How does a small helical protein grip a surface that mixes aromatic rings, charged side chains and glycine-rich loops? Oily groups need covering, while polar groups need new partners for any water they give up. That was the problem posed to a 63-residue minibinder by a GAF domain-containing protein from Methylobacteriaceae.

The target sequence: MTLFDQIMRRGMPQAASPSEQDPVWSWTEEEILAHYTQGQCHVFAVALSRLTGLPLAALWNPFEWHVQPDEDGHGGVPEIVHVYVTTPAGTVVDVRGERTLEELRRSEAGPDWQVCPFGPLTDERLYGLVHVSGNLRPYDEADIADALEVIRRTPHLAEAAARYGEVAEPGASAPRI

The starting binder: MLSEEEKEKIREDHKGFIEKYNFDEEEAQKIVDAIAAVYEGEENGKENYMEVLLDLVMKKLKQ

Computed backbone of the complex, before any changes:
């Protein structure tokens, strides 16, 4: 019996599987990356933003949406492709670490390089964006807490967060009056 | 420039969304005007519409 056959036999919801009961921060690095790049990127970004004080931003595609309402009564707000934080140096950070915006666009946009940044956003405004978009999953404080613990327990993420936390504190790399 | 009749059509087309969030007449007019600006090709019209919409929905979520 293949692993695929085992998964298909478990297609019905069951009592929590071992992976569903395990805290996200105990998962493998590959599973954590998949989780925070394939549907939960906004949760990770919010956690990182709260830890560092860095503003949120989102990638969206203004060229393939219209202001026409959809059948569910959404007022033509576009689908959000990715959510991340921005640094004072103009770089961007998500679960994969710090990159240029161009590098992020390439990783998230595939052949459609016409995605655009929208921001800066507070976490309150990002939560509002979740409510108006058709494609960002609702999240709660437990989801944020899991992402915070992943950051704390992953050495390169913890180092990145510490670097930006210094920027948010007086006297760090950020300009002060 | 869109006529008042064209703006009335925008409002009617978005009636479901307006009712979903219980926007009042002033709020609905802001939405209609922002959408009209997108149709009129104003620079950054779509981004402005997103900002207007977020501001209004955020206000409702805090009630």
């Amino acid at each position: 019996m293949t692993l695929f056959d085992q998964i298909m036999r478990r297609g019905m919801p069951q009592a929590a599987s071992p992976s569903e009961q395990d805290p996200v921060w105990s998962w493998t690095e590959e599973e954590i990356l998949a989780h925070y790049t394939q549907g939960q990127c906004h949760v990770f970004a919010v956690a990182l933003s709260r830890l560092t004080g860095l503003p949120l931003a989102a990638l969206w595609n203004p060229f393939e949406w219209h202001v026409q309402p959809d059948e569910d009564g959404h007022g033509g707000v576009p689908e959000i492709v990715h959510v991340y934080v921005t640094t004072p140096a103009g770089t961007v950070v998500d679960v994969r670490g710090e990159r240029t915006l161009e590098e992020l666009r390439r990783s998230e946009a595939g052949p459609d390089w016409q995605v655009c940044p929208f921001g800066p956003l507070t976490d309150e405004r990002l939560y509002g964006l979740v409510h108006v978009s058709g494609n960002l999953r609702p999240y709660d404080e437990a989801d944020i807490a899991d992402a915070l613990e992943v950051i704390r327990r992953t050495p390169h993420l913890a180092e990145a967060a510490a670097r930006y936390g210094e920027v948010a504190e007086p006297g760090a790399s950020a300009p002060r009056i | 420039m869109l006529s008042e009749e064209e703006k009335e059509k925008i409002r009617e087309d978005h009636k479901g969304f307006i009712e979903k969030y219980n926007f009042d007449e002033e709020e609905a007019q802001k939405i209609v005007d922002a959408i009209a600006a997108v149709y009129e090709g104003e620079e950054n019209g779509k981004e402005n519409y997103m900002e207007v919409l977020l501001d209004l929905v955020m206000k409702k979520l805090k009630q």

A script chose replacements in the parent sequence, meaning the best binder so far. All structures and outcomes were computed, and none was checked by experiment.

The first design changed the binder by E42L and N44D, at loop positions with no lasting target contact. What followed for predicted binding was severe impairment, with no reliable placement on the target. The contacts did not explain it.

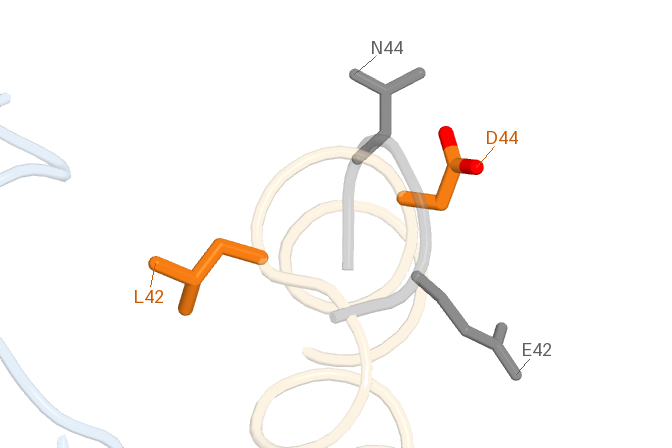
E42L and N44D overlaid on the parent pose, with old side chains gray, new ones orange, and no target residues (otherwise blue) near enough to draw. The close-ups each come from a single predicted structure, whose polar contacts are dashed; only those that persist from model to model count as bonds in the text.

Next came F17V in helix 1 and L53I in helix 3. F17 had rested on target G73 and G75, and L53 on target V77. Modelled engagement was sharply reduced, and no convincing complex formed. Both newcomers branch near the backbone, which may have suited the helices and their packing poorly.

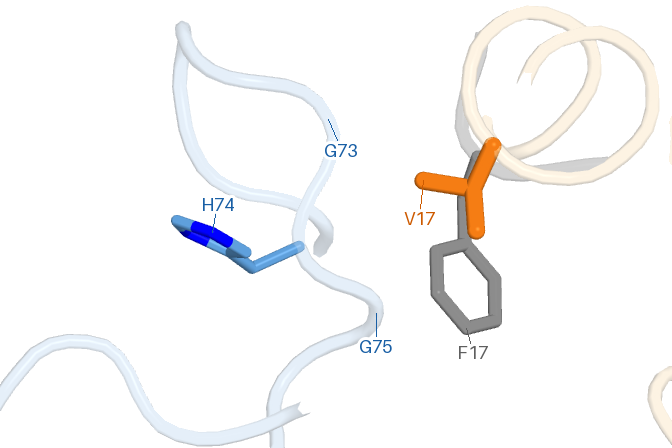
F17V overlaid on the parent pose, beside target G73, H74 and G75.

F17W enlarged that same ring, while E51G removed a helix 3 side chain that touched target F118 and paired with target R125. Predicted affinity showed a large loss, leaving the pose uncertain. Glycine cannot form a salt bridge and may have loosened the helix, though tryptophan's bulk could also have mattered.

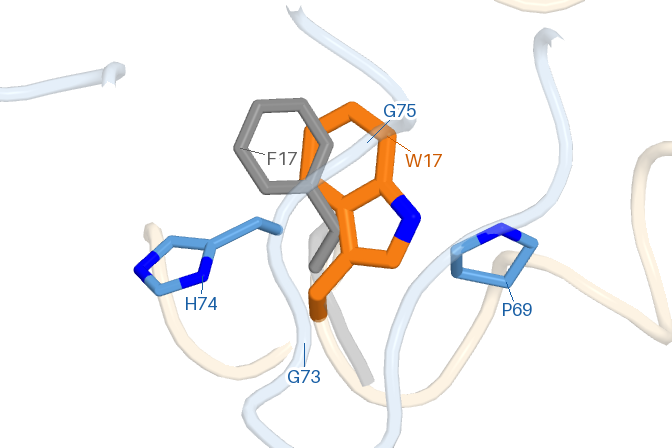
F17W overlaid on the parent pose, near target P69 and G73 to G75.

K20A and V38E replaced a helix 1 lysine that grazed target D72 and H74 and a helix 2 valine lying against target V67. The variant was predicted to bind far less strongly than the parent sequence, with no settled position. Charge beside a hydrophobic residue was a plausible cause.

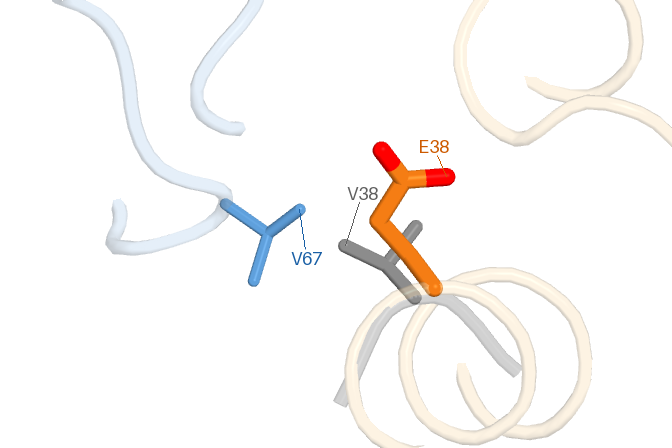
V38E overlaid on the parent pose, beside target V67.

Y39Q was combined with E51G, again removing the glutamate beside target F118 and R125. In helix 2, Y39 had touched target V67 and hydrogen-bonded to target Q68. The pair strongly disfavored modelled binding and gave no dependable pose. Losing the ring, the salt bridge or helix stability could each have contributed.

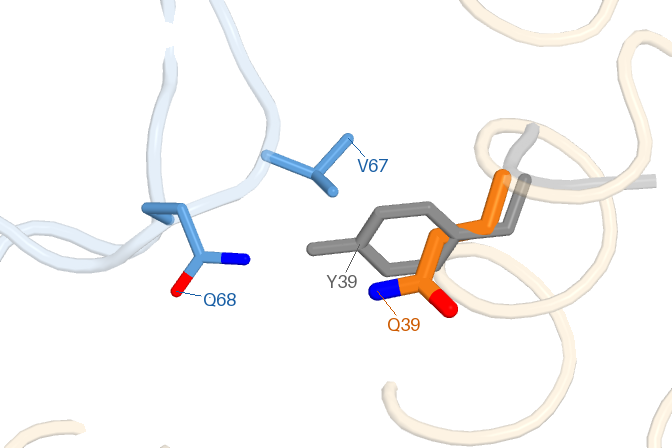
Y39Q overlaid on the parent pose, with target V67 and Q68.

K46M and L54R both fell in helix 3. K46 had leaned on target W60 and W65 and hydrogen-bonded to the backbone of P62 and W65, while L54 sat among target F118, R125, G128 and L129. The combination was highly unfavorable for predicted binding, with no clear docking. Arginine probably fitted badly in a largely nonpolar spot beside another arginine.

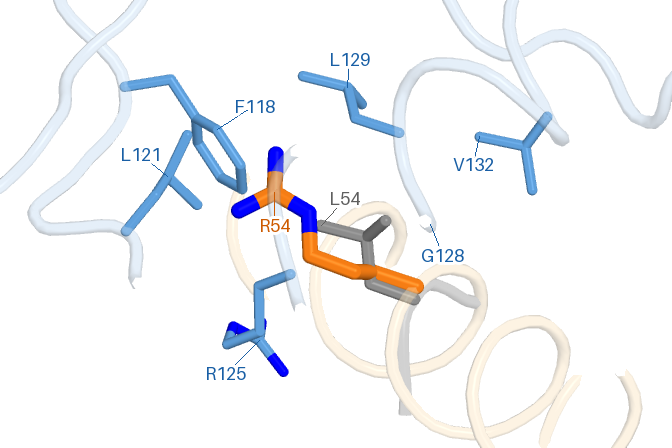
L54R overlaid on the parent pose, among target F118, R125, G128 and L129.

The binder was then changed by L54Q, in that same spot, and K62R, at a helix 3 lysine paired with target E124. Computed binding was badly impaired and the pose unresolved. Since K62R kept its charge, suspicion fell on position 54, where even a neutral polar group might be costly to bury.

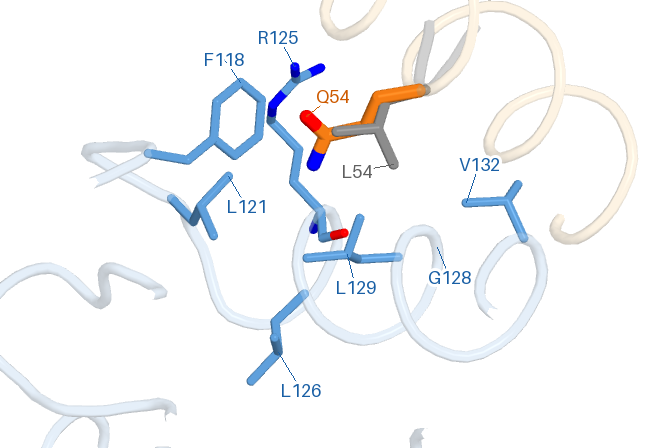
L54Q overlaid on the parent pose, among target F118, R125, L129 and V132.

I35R in helix 2 came with Y49L in helix 3. Both old residues had touched target V67, and Y49 also met target W65. Modelled engagement improved, and this became the parent sequence. The binder shifted, setting R35 against target W65 and L49 against target W60 and W65. Binder H14 traded its hydrogen bond to the target backbone at V67 for one at G76, and binder V38 and Y39 left V67. Arginine can lie along an aromatic ring and leucine can nestle beside one, which may explain the pair's gain.

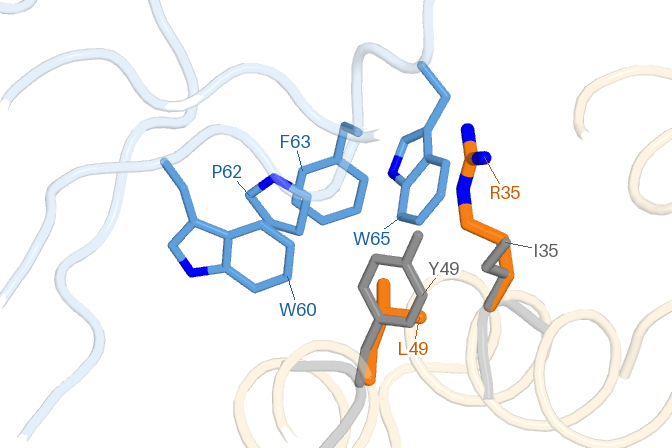
Y49L and I35R, with the old binder overlaid on the new pose, near target W60, P62, F63 and W65.

E47D and K62N followed in helix 3, where E47 lay against target F118 and K62 now only brushed target E124. The variant gained predicted affinity and became the parent sequence. Neither new residue made much contact, so the benefit may have been indirect. Binder Y21 gained a hydrogen bond to the backbone of target H131, and binder L53 and L54 reached target V132 and G128 respectively, while binder K20 let go of target D72 and G73.

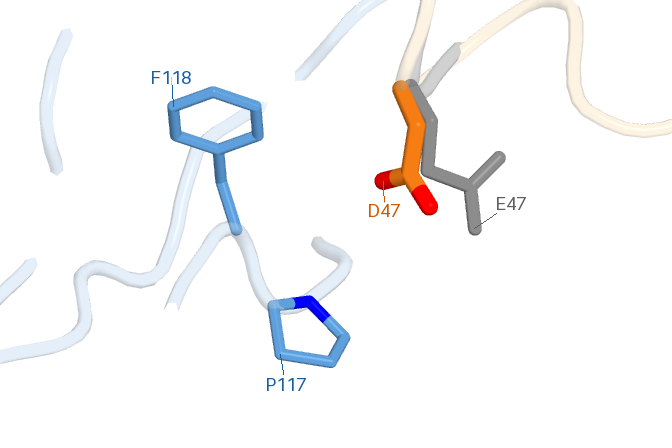
E47D beside target P117 and F118.

G16H and L61H replaced a helix 1 glycine skimming target H74 and G75 and a helix 3 leucine resting on target H131. This design was expected to bind much less strongly than the parent sequence, and could not be placed reliably. Crowding near the loop or lost leucine packing might have been responsible.

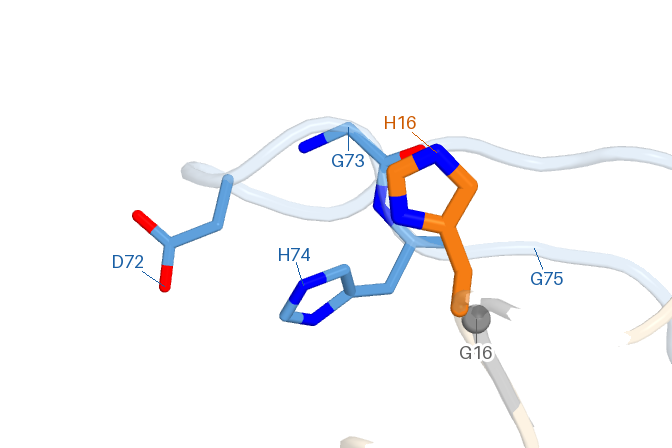
G16H overlaid on the parent pose, beside target D72 to G75.

D13I and Y21R altered helix 1. D13 had scarcely reached target G75 and G76, while Y21 lay against target H131 and hydrogen-bonded to its backbone. Their influence on predicted binding was roughly neutral, so the parent sequence stayed. I13 met target W65 and formed a backbone hydrogen bond with G76, and R21 bonded to the target backbone at G73, V132 and S133. Packing lost by binder L53, L54 and V57 may have offset those gains.

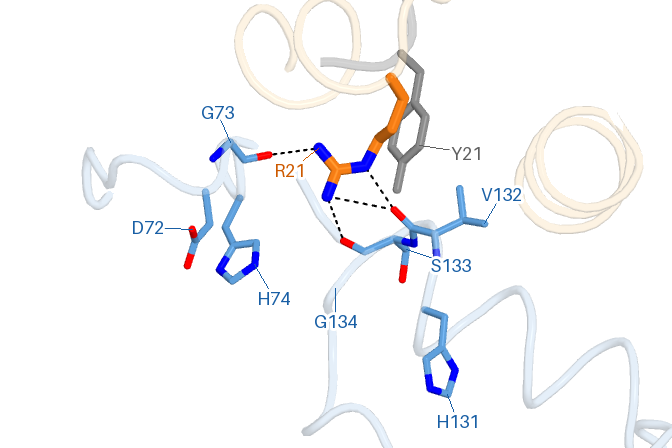
Y21R near target G73, H131, V132 and S133.

K46M returned alongside M58E in helix 3. By now K46 touched target P62, F63 and C116, and M58 touched target E124. The pair was very unfavorable for computed binding, yielding no trustworthy complex. Glutamate could have been repelled by E124, though losing the lysine may also have hurt.

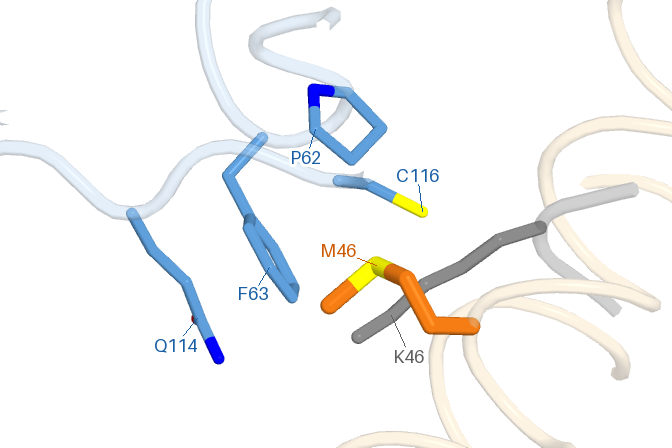
K46M beside target P62, F63, Q114 and C116.

Another design combined D13T, at the fringe of target G75 and G76, with K46F, beside target P62, F63 and C116. A large impairment of predicted binding followed. T13 reached target V67 and Q68, and F46 met target W60, P62, P78 and C116, but binder H14 and Y21 lost their hydrogen bonds to the target backbone. The new packing may have come at the expense of helix 1's fit.

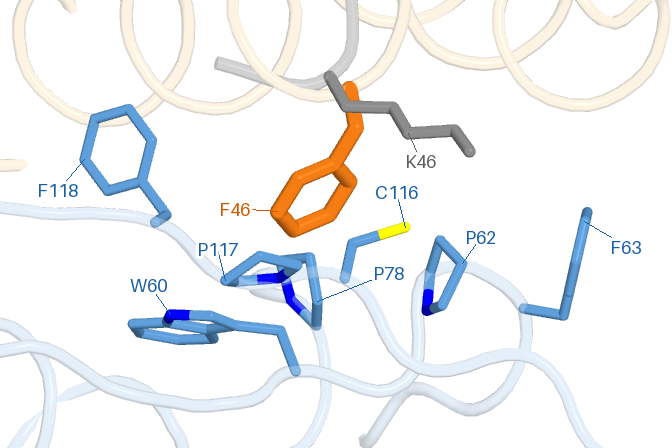
K46F among target W60, P62, F63, P78 and C116.

D13E and D47Q lengthened residues that had hardly reached the target, D13 near its G75 and G76 and D47 near its P117 and F118. Modelled engagement improved, making this the parent sequence. E13 lay against target V67 and made a backbone-to-backbone hydrogen bond with G76, while Q47 met target F118 and bonded to the backbone of G119. Extra reach probably helped, though neither replacement was tested alone.

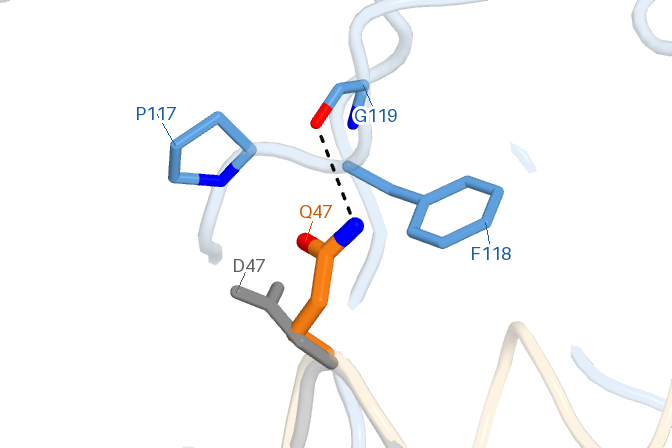
D47Q beside target P117, F118 and G119.

K20G and D55L replaced a lysine now hydrogen-bonded to target H74 and a helix 3 aspartate paired with target R125. Predicted affinity fell steeply, with no well-defined pose. Neither new residue could supply those polar interactions, and glycine may also have weakened helix 1.

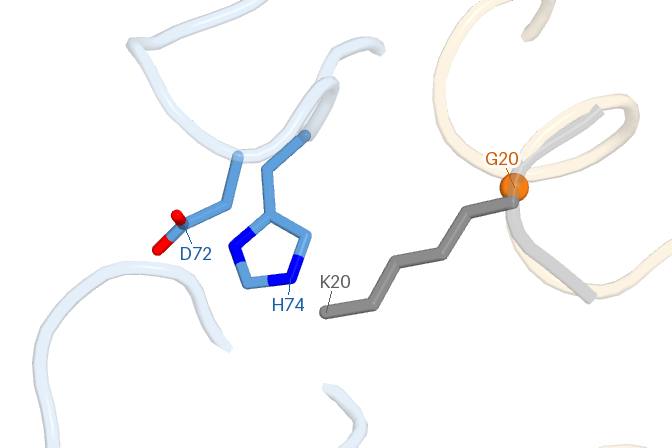
K20G overlaid on the parent pose, near target D72 and H74.

M50E and V57L changed helix 3, where M50 touched target W60, F118 and L129, and V57 touched target H131 and V132. The variant was predicted to bind far more weakly than the parent sequence, and its placement was uncertain. Burying a charge among nonpolar side chains seemed the likelier problem, although leucine might have added crowding.

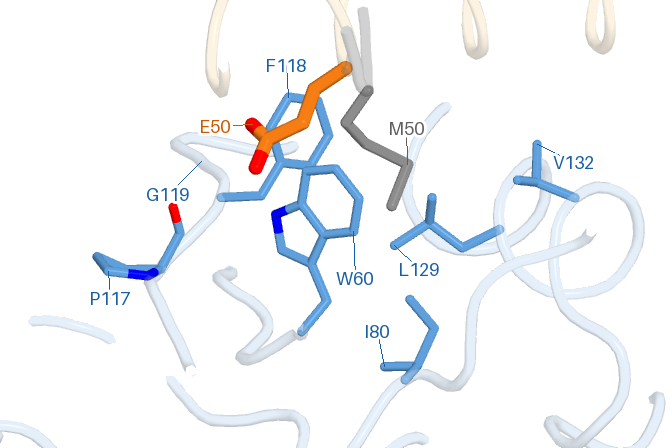
M50E overlaid on the parent pose, among target W60, F118, L129 and V132.

The best design overall carried D13E, I35R, E47Q, Y49L and K62N, and its predicted binding was far better than that of the starting binder.

Its sequence: MLSEEEKEKIREEHKGFIEKYNFDEEEAQKIVDARAAVYEGEENGKQNLMEVLLDLVMKKLNQ

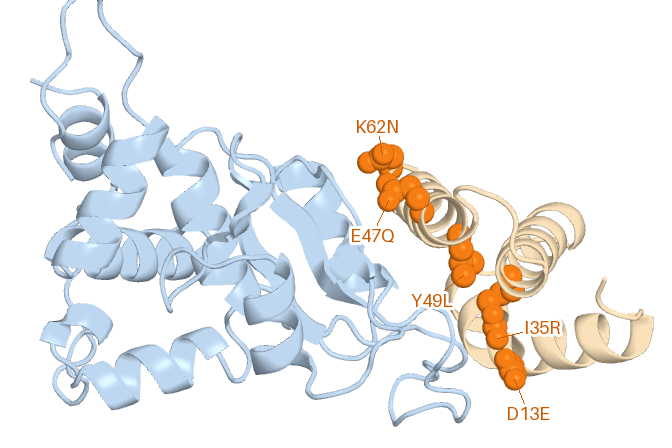
The final complex, with the target pale blue, the binder pale orange and side chains that differ from the start as orange spheres.

The predictions favored a hydrophobic face on helix 3, with binder L49, M50, L53, L54 and V57 covering target W60, W65, F118, L129 and V132. Beside it, they favored long side chains at binder R35, against target W65, and K46, against target P62 and F63. Polar residues lined the edge: binder E13 and H14 at the target backbone around G76, binder K20 at target H74, binder Y21 and Q47 at the backbone of target H131 and G119, and binder D55 opposite target R125. Binder F17 kept its ring against target V77.

Because replacements came in pairs, the rules for single positions remained inferences. The predictions argued against polar or charged groups at binder positions 50 and 54, an acid facing target E124, new glycines in the helices, and the replacements tried at binder F17 and K46 and in the loop at 42 and 44. They favored added contact where the hydrophobic face stayed seated and the target's backbone still had hydrogen-bond partners.